Nanobody design against a Caligus rogercresseyi decarboxylase

The binder covers a helical surface of 2-oxo-4-hydroxy-4-carboxy-5-ureidoimidazoline decarboxylase from Caligus rogercresseyi, where leucine and tyrosine side chains lie among polar and charged ones. The binder is a nanobody of 114 residues. All structures and outcomes here are computed, with no measurements behind them.

Target sequence: MNFNSFMFAFENVVERNSLIAATVFSRVNTNPLNEDEVIHAFTSALDSYNKELQISSLRLYPQLGAQLNTLGKDSAKEHIISGINSLDNDTHTQLLSLNDLYYKKFGFPCVICVKLSNIQGILTGIQSRIYNDKDKEIKKGFEEVKKIAEIRIRSIFQSELV

Starting design: QVQLQESGGGLVQAGGSLRLSCAASGSLTNNDAAGWYRQAPGKQREFVAISYGGTTIYAGSVKGRFTISRDNAKNTVYLQMNSLEPEDTAVYYCNVIKSSDTYWGQGTQVTVSA

Predicted complex (target, then binder):
């Protein structure tokens, strides 16, 4: 797979971070691409991030339950599958209030892998995480970034390698 | 620095009501989140209710029985607890989030007898 084809498929594995995809392309050696090698290369590159890069990465993720027309293709699909965009008005208002409070406190959005969660788990998760310290939330959010990346990579291999 | 003092706890029979108050030493605005947590003996502190930006959010176990309210002019937040059950027995803690800082009260004991 050449650079242009790789970037077309993988550039948004980490939300709005094409640089990490280019780095992974330089490190993967198999032809055809191996799914586990690509996952490992992405997670290894993410594990090398310092705290500042982790915070910057978190800030690029959308607020949970953001309107679909404001989301990138990957985030919009994930929101639809989770049902987070189909909440009743009261639940949606609660989610928006929790999102605002979380961002006000920590300076980055609450990142949760919505494909691995139901709506009650998402709401309960934000409610509990608001009371953590900032360093704990950087770590938890970045763990979710890695979960989202792995799921996106597996989805790419399922659709690209028919 | 904000100091929080809870009051209104005590002993009540099942089915009864209590009203908790939490007085804050500093100003309390709608941009500040105010809430209640509780901790039963041997258990982790659990979410009860929060008021933020005109929105109220409740734990499922207390929804419909408890009502959070606030009077920002008095820098006070309240928890009206109705239809109390023995499982509601806990120390109730007031909390306030102002910007990036979180403040906790010392707690008030609520005991619900069968």
């Amino acid at each position: 797979m050449n650079f242009n084809s790789f970037m077309f498929a993988f550039e948004n594995v980490v939300e709005r971070n094409s640089l990490i995809a280019a780095t992974v392309f330089s490190r993967v050696n198999t032809n055809p691409l191996n799914e586990d090698e690509v996952i490992h290369a992405f997670t290894s590159a993410l594990d090398s991030y310092n705290k500042e890069l982790q915070i910057s990465s978190l800030r690029l993720y959308p607020q949970l339950g953001a309107q679909l027309n404001t989301l990138g293709k990957d985030s919009a699909k994930e929101h639809i599958i989770s049902g987070i965009n189909s909440l009743d008005n009261d639940t949606h208002t609660q989610l928006l209030s929790l999102n605002d409070l979380y961002y006000k406190k920590f300076g980055f959005p609450c990142v949760i892998c919505v494909k691995l969660s139901n709506i009650q788990g998402i709401l309960t998760g934000i409610q509990s995480r608001i009371y953590n310290d900032k360093d704990k939330e950087i770590k938890k959010g970045f763990e979710e970034v890695k979960k989202i990346a792995e799921i996106r990579i597996r989805s790419i291999f399922q659709s690209e390698l028919v | 620095q904000v100091q929080l003092q809870e009051s209104g706890g005590g002993l009540v029979q099942a089915g009864g009501s209590l009203r908790l108050s939490c007085a804050a030493s500093g100003s309390l605005t709608n941009n500040d989140a105010a809430g209640w947590y509780r901790q039963a003996p041997g258990k982790q502190r659990e979410f009860v209710a929060i008021s933020y930006g005109g929105t109220t959010i409740y734990a499922g176990s207390v929804k419909g029985r408890f009502t959070i309210s606030r009077d920002n002019a008095k820098n006070t937040v309240y928890l009206q607890m109705n239809s109390l059950e023995p499982e509601d027995t806990a120390v109730y803690y007031c909390n306030v989030i102002k910007s990036s800082d979180t403040y906790w009260g010392q707690g008030t004991q609520v005991t619900v007898s069968a």

Numbering is sequential along each chain rather than by an antibody scheme. Each trial modifies the baseline, the best design so far, and is compared with it.

Trial 1. The D32T and T102Q variant is predicted to bind far more weakly than the baseline. Binder D32 in CDR1 only grazes target K104, while T102 in CDR3 hydrogen-bonds to target K105. The variant cannot be placed reliably, so its contacts are unknown. The longer glutamine may overshoot that bond, though either substitution could be responsible.

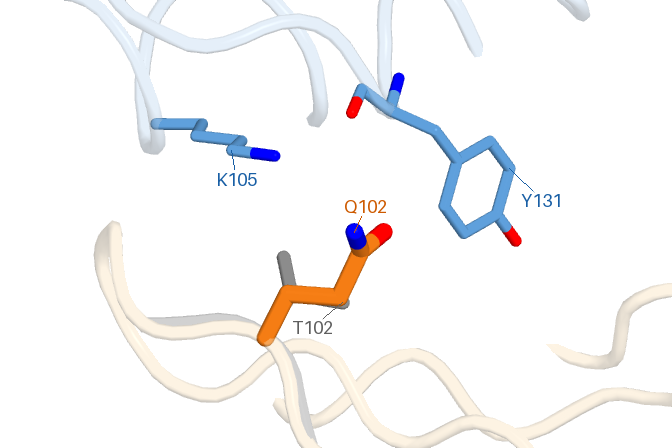
T102Q near target K105 and Y131, overlaid on the earlier pose, with the old side chain gray, the new one orange and target residues blue. These views use one predicted model apiece and draw its polar contacts as dashes; the text follows the consensus of the predictions, so the two can differ.

Trial 2. For I57F, predicted affinity is sharply down. Binder I57 in CDR2 rests against target Q94 and L98, and with phenylalanine no dependable binding arrangement emerges. Both side chains are hydrophobic, which suggests that the larger, flat ring is a poor fit in this version of the loop.

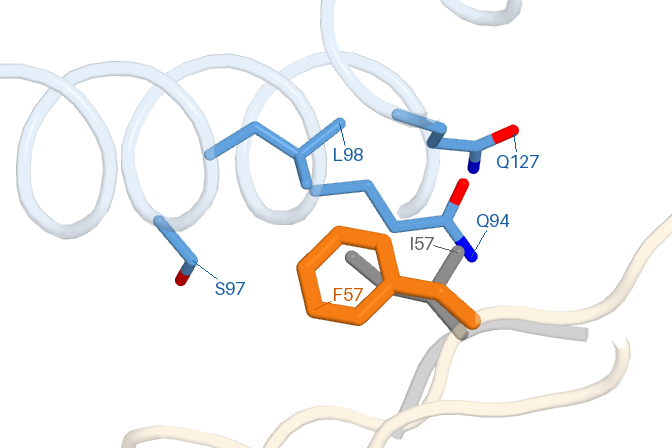
I57F with target Q94, S97, L98 and Q127.

Trial 3. With I97A and S99Y, binding is expected to fall far below the baseline. In CDR3, binder I97 lies against target L101 and K105, while S99 skims target K104 and K105. The variant's position is uncertain. Alanine probably gives up nonpolar contact and tyrosine may crowd the lysines, but their effects cannot be separated.

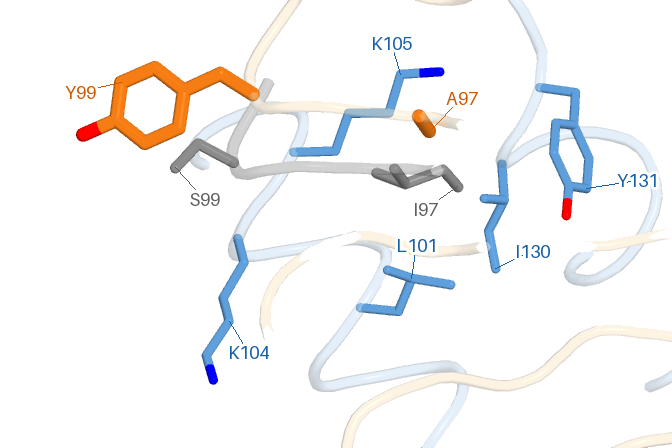
I97A and S99Y with target L101, K104, K105, I130 and Y131.

Trial 4. For this binder, Y52V with N95Y greatly hinders predicted binding. Binder Y52 in CDR2 covers target S97, D100 and L101 and hydrogen-bonds to that aspartate, while N95 in CDR3 meets target Y131. No trustworthy complex results. Valine lacks tyrosine's reach and hydroxyl, and a new ring at binder position 95 may be too bulky.

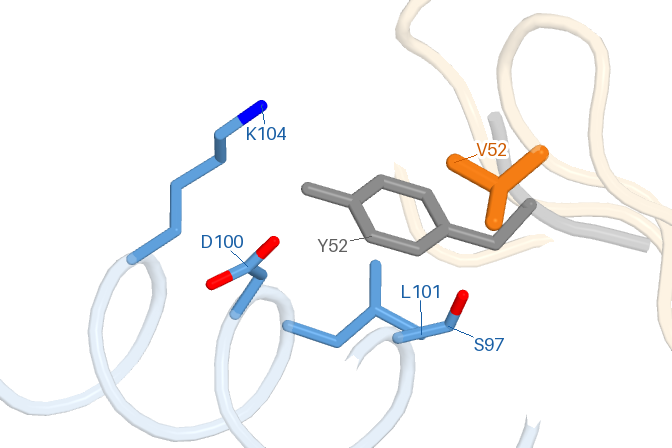
Y52V with target S97, D100, L101 and K104.

Trial 5. What T55I does to modelled binding is strengthen it. Binder T55 in CDR2 touches and hydrogen-bonds to target S97, whereas isoleucine leans on target T93. It keeps threonine's branched shape, and its added nonpolar surface plausibly outweighs the lost bond. T55I enters the baseline.

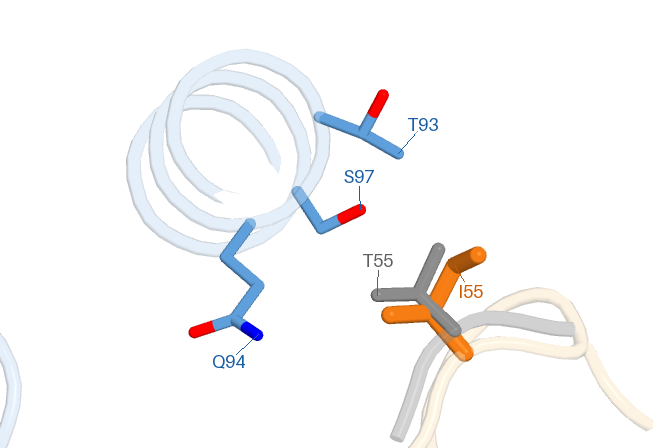
T55I with target T93, Q94 and S97.

Trial 6. Against the baseline, the Y52V and S100F variant is predicted to bind much more weakly. The substitutions remove the binder tyrosine bonded to target D100 and put a large ring in CDR3, where binder S100 sits against target K105. The new contacts are unresolved. Y52V is shared with trial 4, making it a suspect, although it is not isolated.

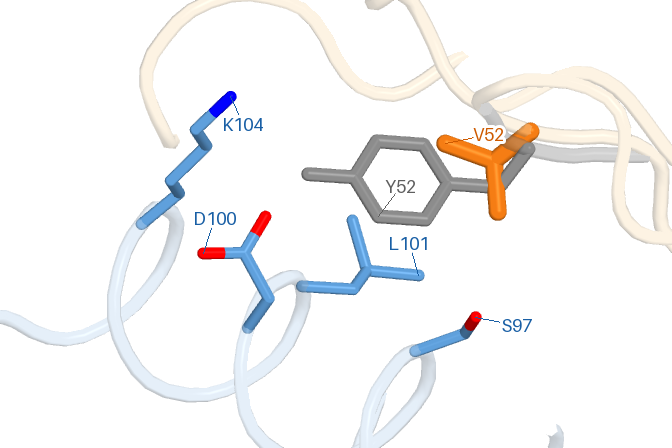
Y52V overlaid on the earlier pose, with target S97, D100, L101 and K104.

Trial 7. Y52R with I57F sends computed affinity steeply down. Binder Y52 and I57 normally cover the target helix from Q94 to L101, and the variant finds no convincing placement. Arginine could in principle pair with target D100, but may replace the ring's packing poorly. I57F alone could also explain the loss, as trial 2 suggests.

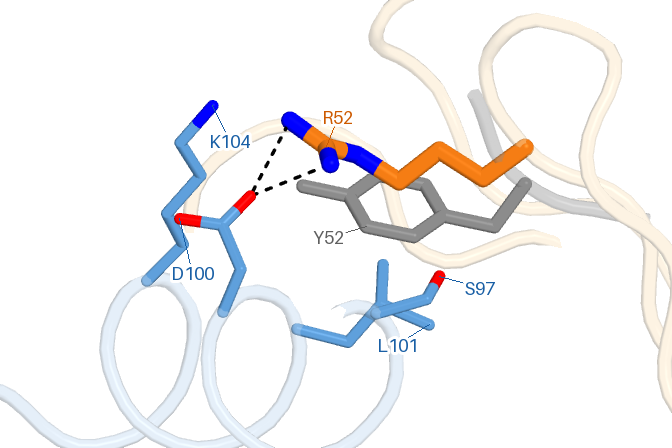
Y52R with target S97, D100, L101 and K104.

Trial 8. Once A33F and S99N are introduced, binding is expected to decrease greatly. Binder A33 in CDR1 sets its methyl group against target L101, while binder S99 has only marginal contact with the target lysines. The variant's geometry is unreliable, but a reasonable inference is that phenylalanine overfills a space suited to alanine.

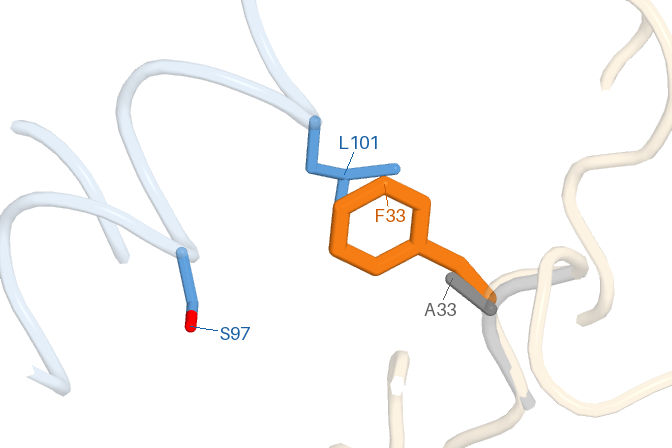
A33F overlaid on the earlier pose, with target S97 and L101.

Trial 9. Together, Y52R and S100D severely hinder modelled binding. Binder Y52 contacts target D100 and binder S100 contacts target K105, so the new charges look complementary on paper. Yet no credible complex forms. Exposed salt bridges often gain little over hydration, and here they may not repay the loss of aromatic packing.

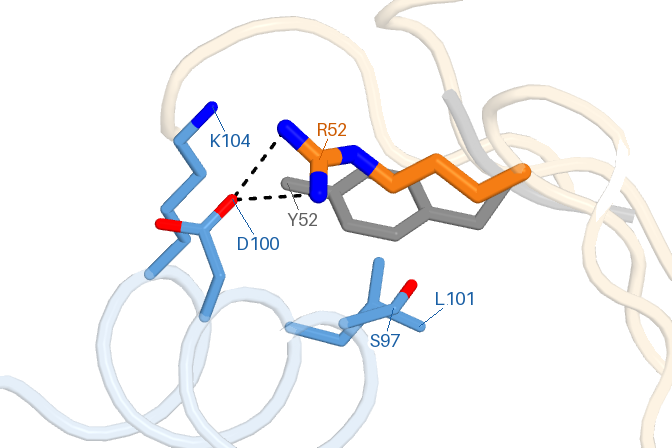
Y52R beside target S97, D100, L101 and K104.

Trial 10. The predicted effect of A33I with Y52H is to weaken binding greatly. Binder A33 and Y52 both touch target L101, and their replacements cannot be located with confidence. Isoleucine may crowd the leucine, while histidine, though aromatic, may be too short to reproduce tyrosine's bond to target D100.

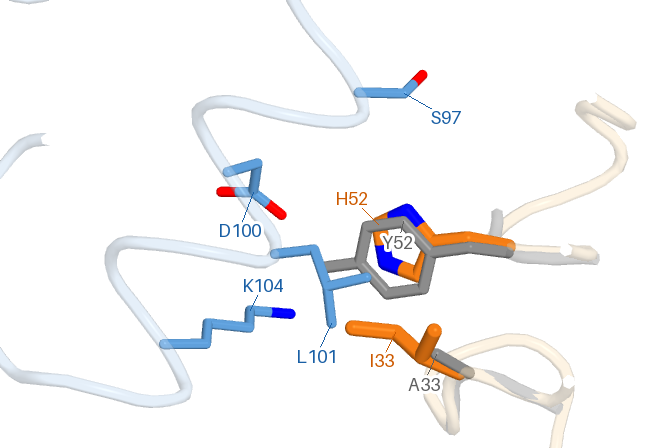
Y52H and A33I overlaid on the earlier pose, with target S97, D100, L101 and K104.

Trial 11. The T56N and S99G variant is predicted to bind more tightly than the baseline. Binder position 56 in CDR2 has no persistent target contact before or after, and position 99 still only brushes target K104 and K105. The contacts do not explain the gain, which might come from altered loop conformation. Both substitutions are carried forward.

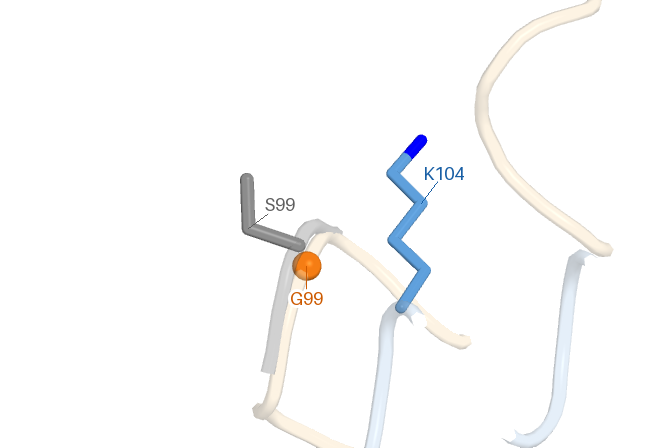
S99G with target K104.

Trial 12. For I57F on this updated baseline, predicted affinity is far down. The ring meets target Q94 and L98 just as isoleucine does. However, binder I55 loses target T93, and binder N95 loses its packing and hydrogen bond with target Y131. Accommodating the ring here seems to push the binder away from other contacts.

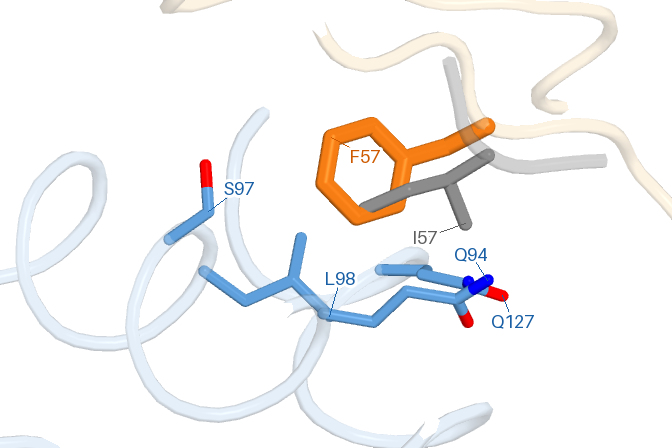
I57F beside target Q94, S97, L98 and Q127.

Trial 13. With G54A and I57F, binding is expected to increase over the baseline. Binder position 57 leaves target Q94 and L98, and its ring now lies against target L123, T124 and Q127. Binder Y37 in the framework gains a hydrogen bond to target Q127, while binder I50 and I55 gain packing against target Y131 and Q94 respectively. Position 54 in CDR2 makes no lasting target contact as glycine or alanine, yet G54A is the only difference from trial 12. The less flexible alanine may favor a loop shape that redirects the ring. G54A is not tested alone, and the pair joins the baseline.

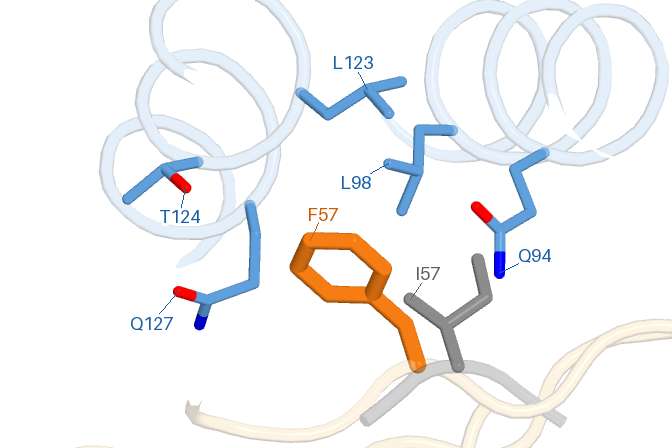
I57F with target Q94, L98, L123, T124 and Q127.

Trial 14. N31D is roughly neutral for predicted binding. Binder N31 in CDR1 has a backbone hydrogen bond with target K104, whereas aspartate makes only glancing contact. The bond may matter little, or attraction to the lysine may offset its loss. The baseline keeps N31.

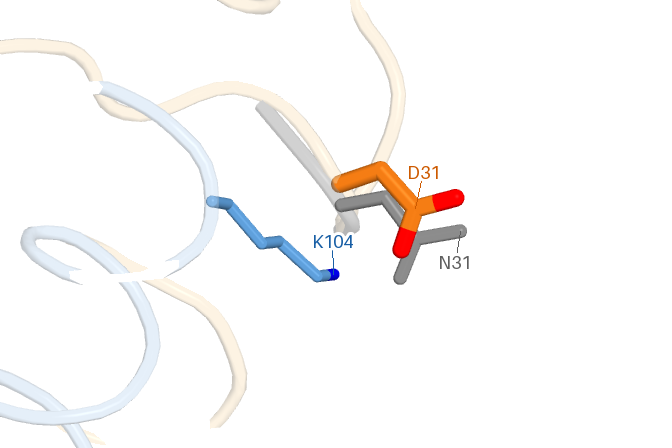
N31D with target K104.

Trial 15. What N95S does to computed binding is weaken it greatly. Serine preserves the hydrogen bond and packing with target Y131, but contacts shift elsewhere. Binder Y37 loses its bond to target Q127, binder N56 loses a backbone bond to target Q94, and binder F57 trades target L123 for Q94. The shorter side chain may hold its partner only by tilting the binder. N95 stays.

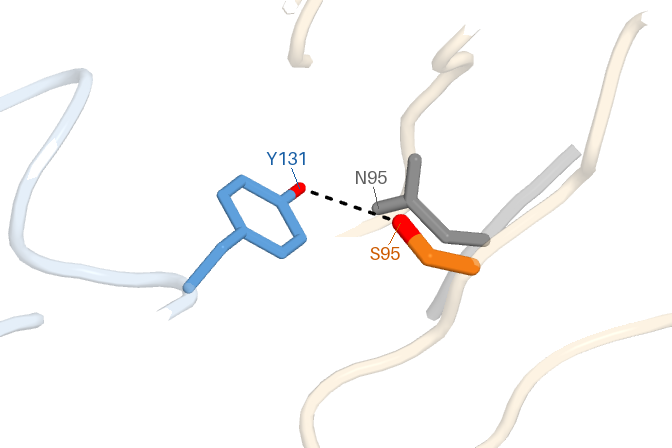
N95S with target Y131.

The best design overall comes from trial 13 and carries G54A, T55I, T56N, I57F and S99G. It is predicted to bind far better than the start, with a confidently modelled interface.

Final design: QVQLQESGGGLVQAGGSLRLSCAASGSLTNNDAAGWYRQAPGKQREFVAISYGAINFYAGSVKGRFTISRDNAKNTVYLQMNSLEPEDTAVYYCNVIKGSDTYWGQGTQVTVSA

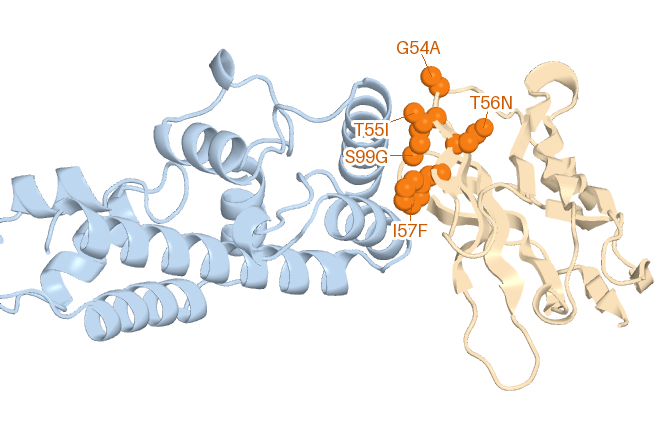
The final complex, with the target pale blue, the binder pale orange and the side chains that differ from the start as orange spheres.

The predictions favor a binder that lays aromatic and branched nonpolar side chains across these helices, supported by hydrogen bonds. In CDR2, they favor tyrosine at 52, covering target S97 and L101 and bonding to target D100 and K104, and isoleucine at 55, against target T93, Q94 and S97. Phenylalanine at binder position 57, facing target L123, T124 and Q127, is favored only with alanine at 54. Target Y131 is surrounded by binder Y37, I50, N95, I97, T102 and W104, and asparagine is preferred to serine at 95. Binder A33 and I97 also contact target L101, and binder T102 bonds to target K105.

On the binder, the predictions argue against replacing Y52, enlarging A33 or trimming I97, although that evidence comes entirely from paired substitutions. New charges placed opposite target D100, K104 or K105 bring no predicted gain in the variants tried. Keeping a local contact is also not enough, because a change in side-chain size can disturb the modelled fit across the interface.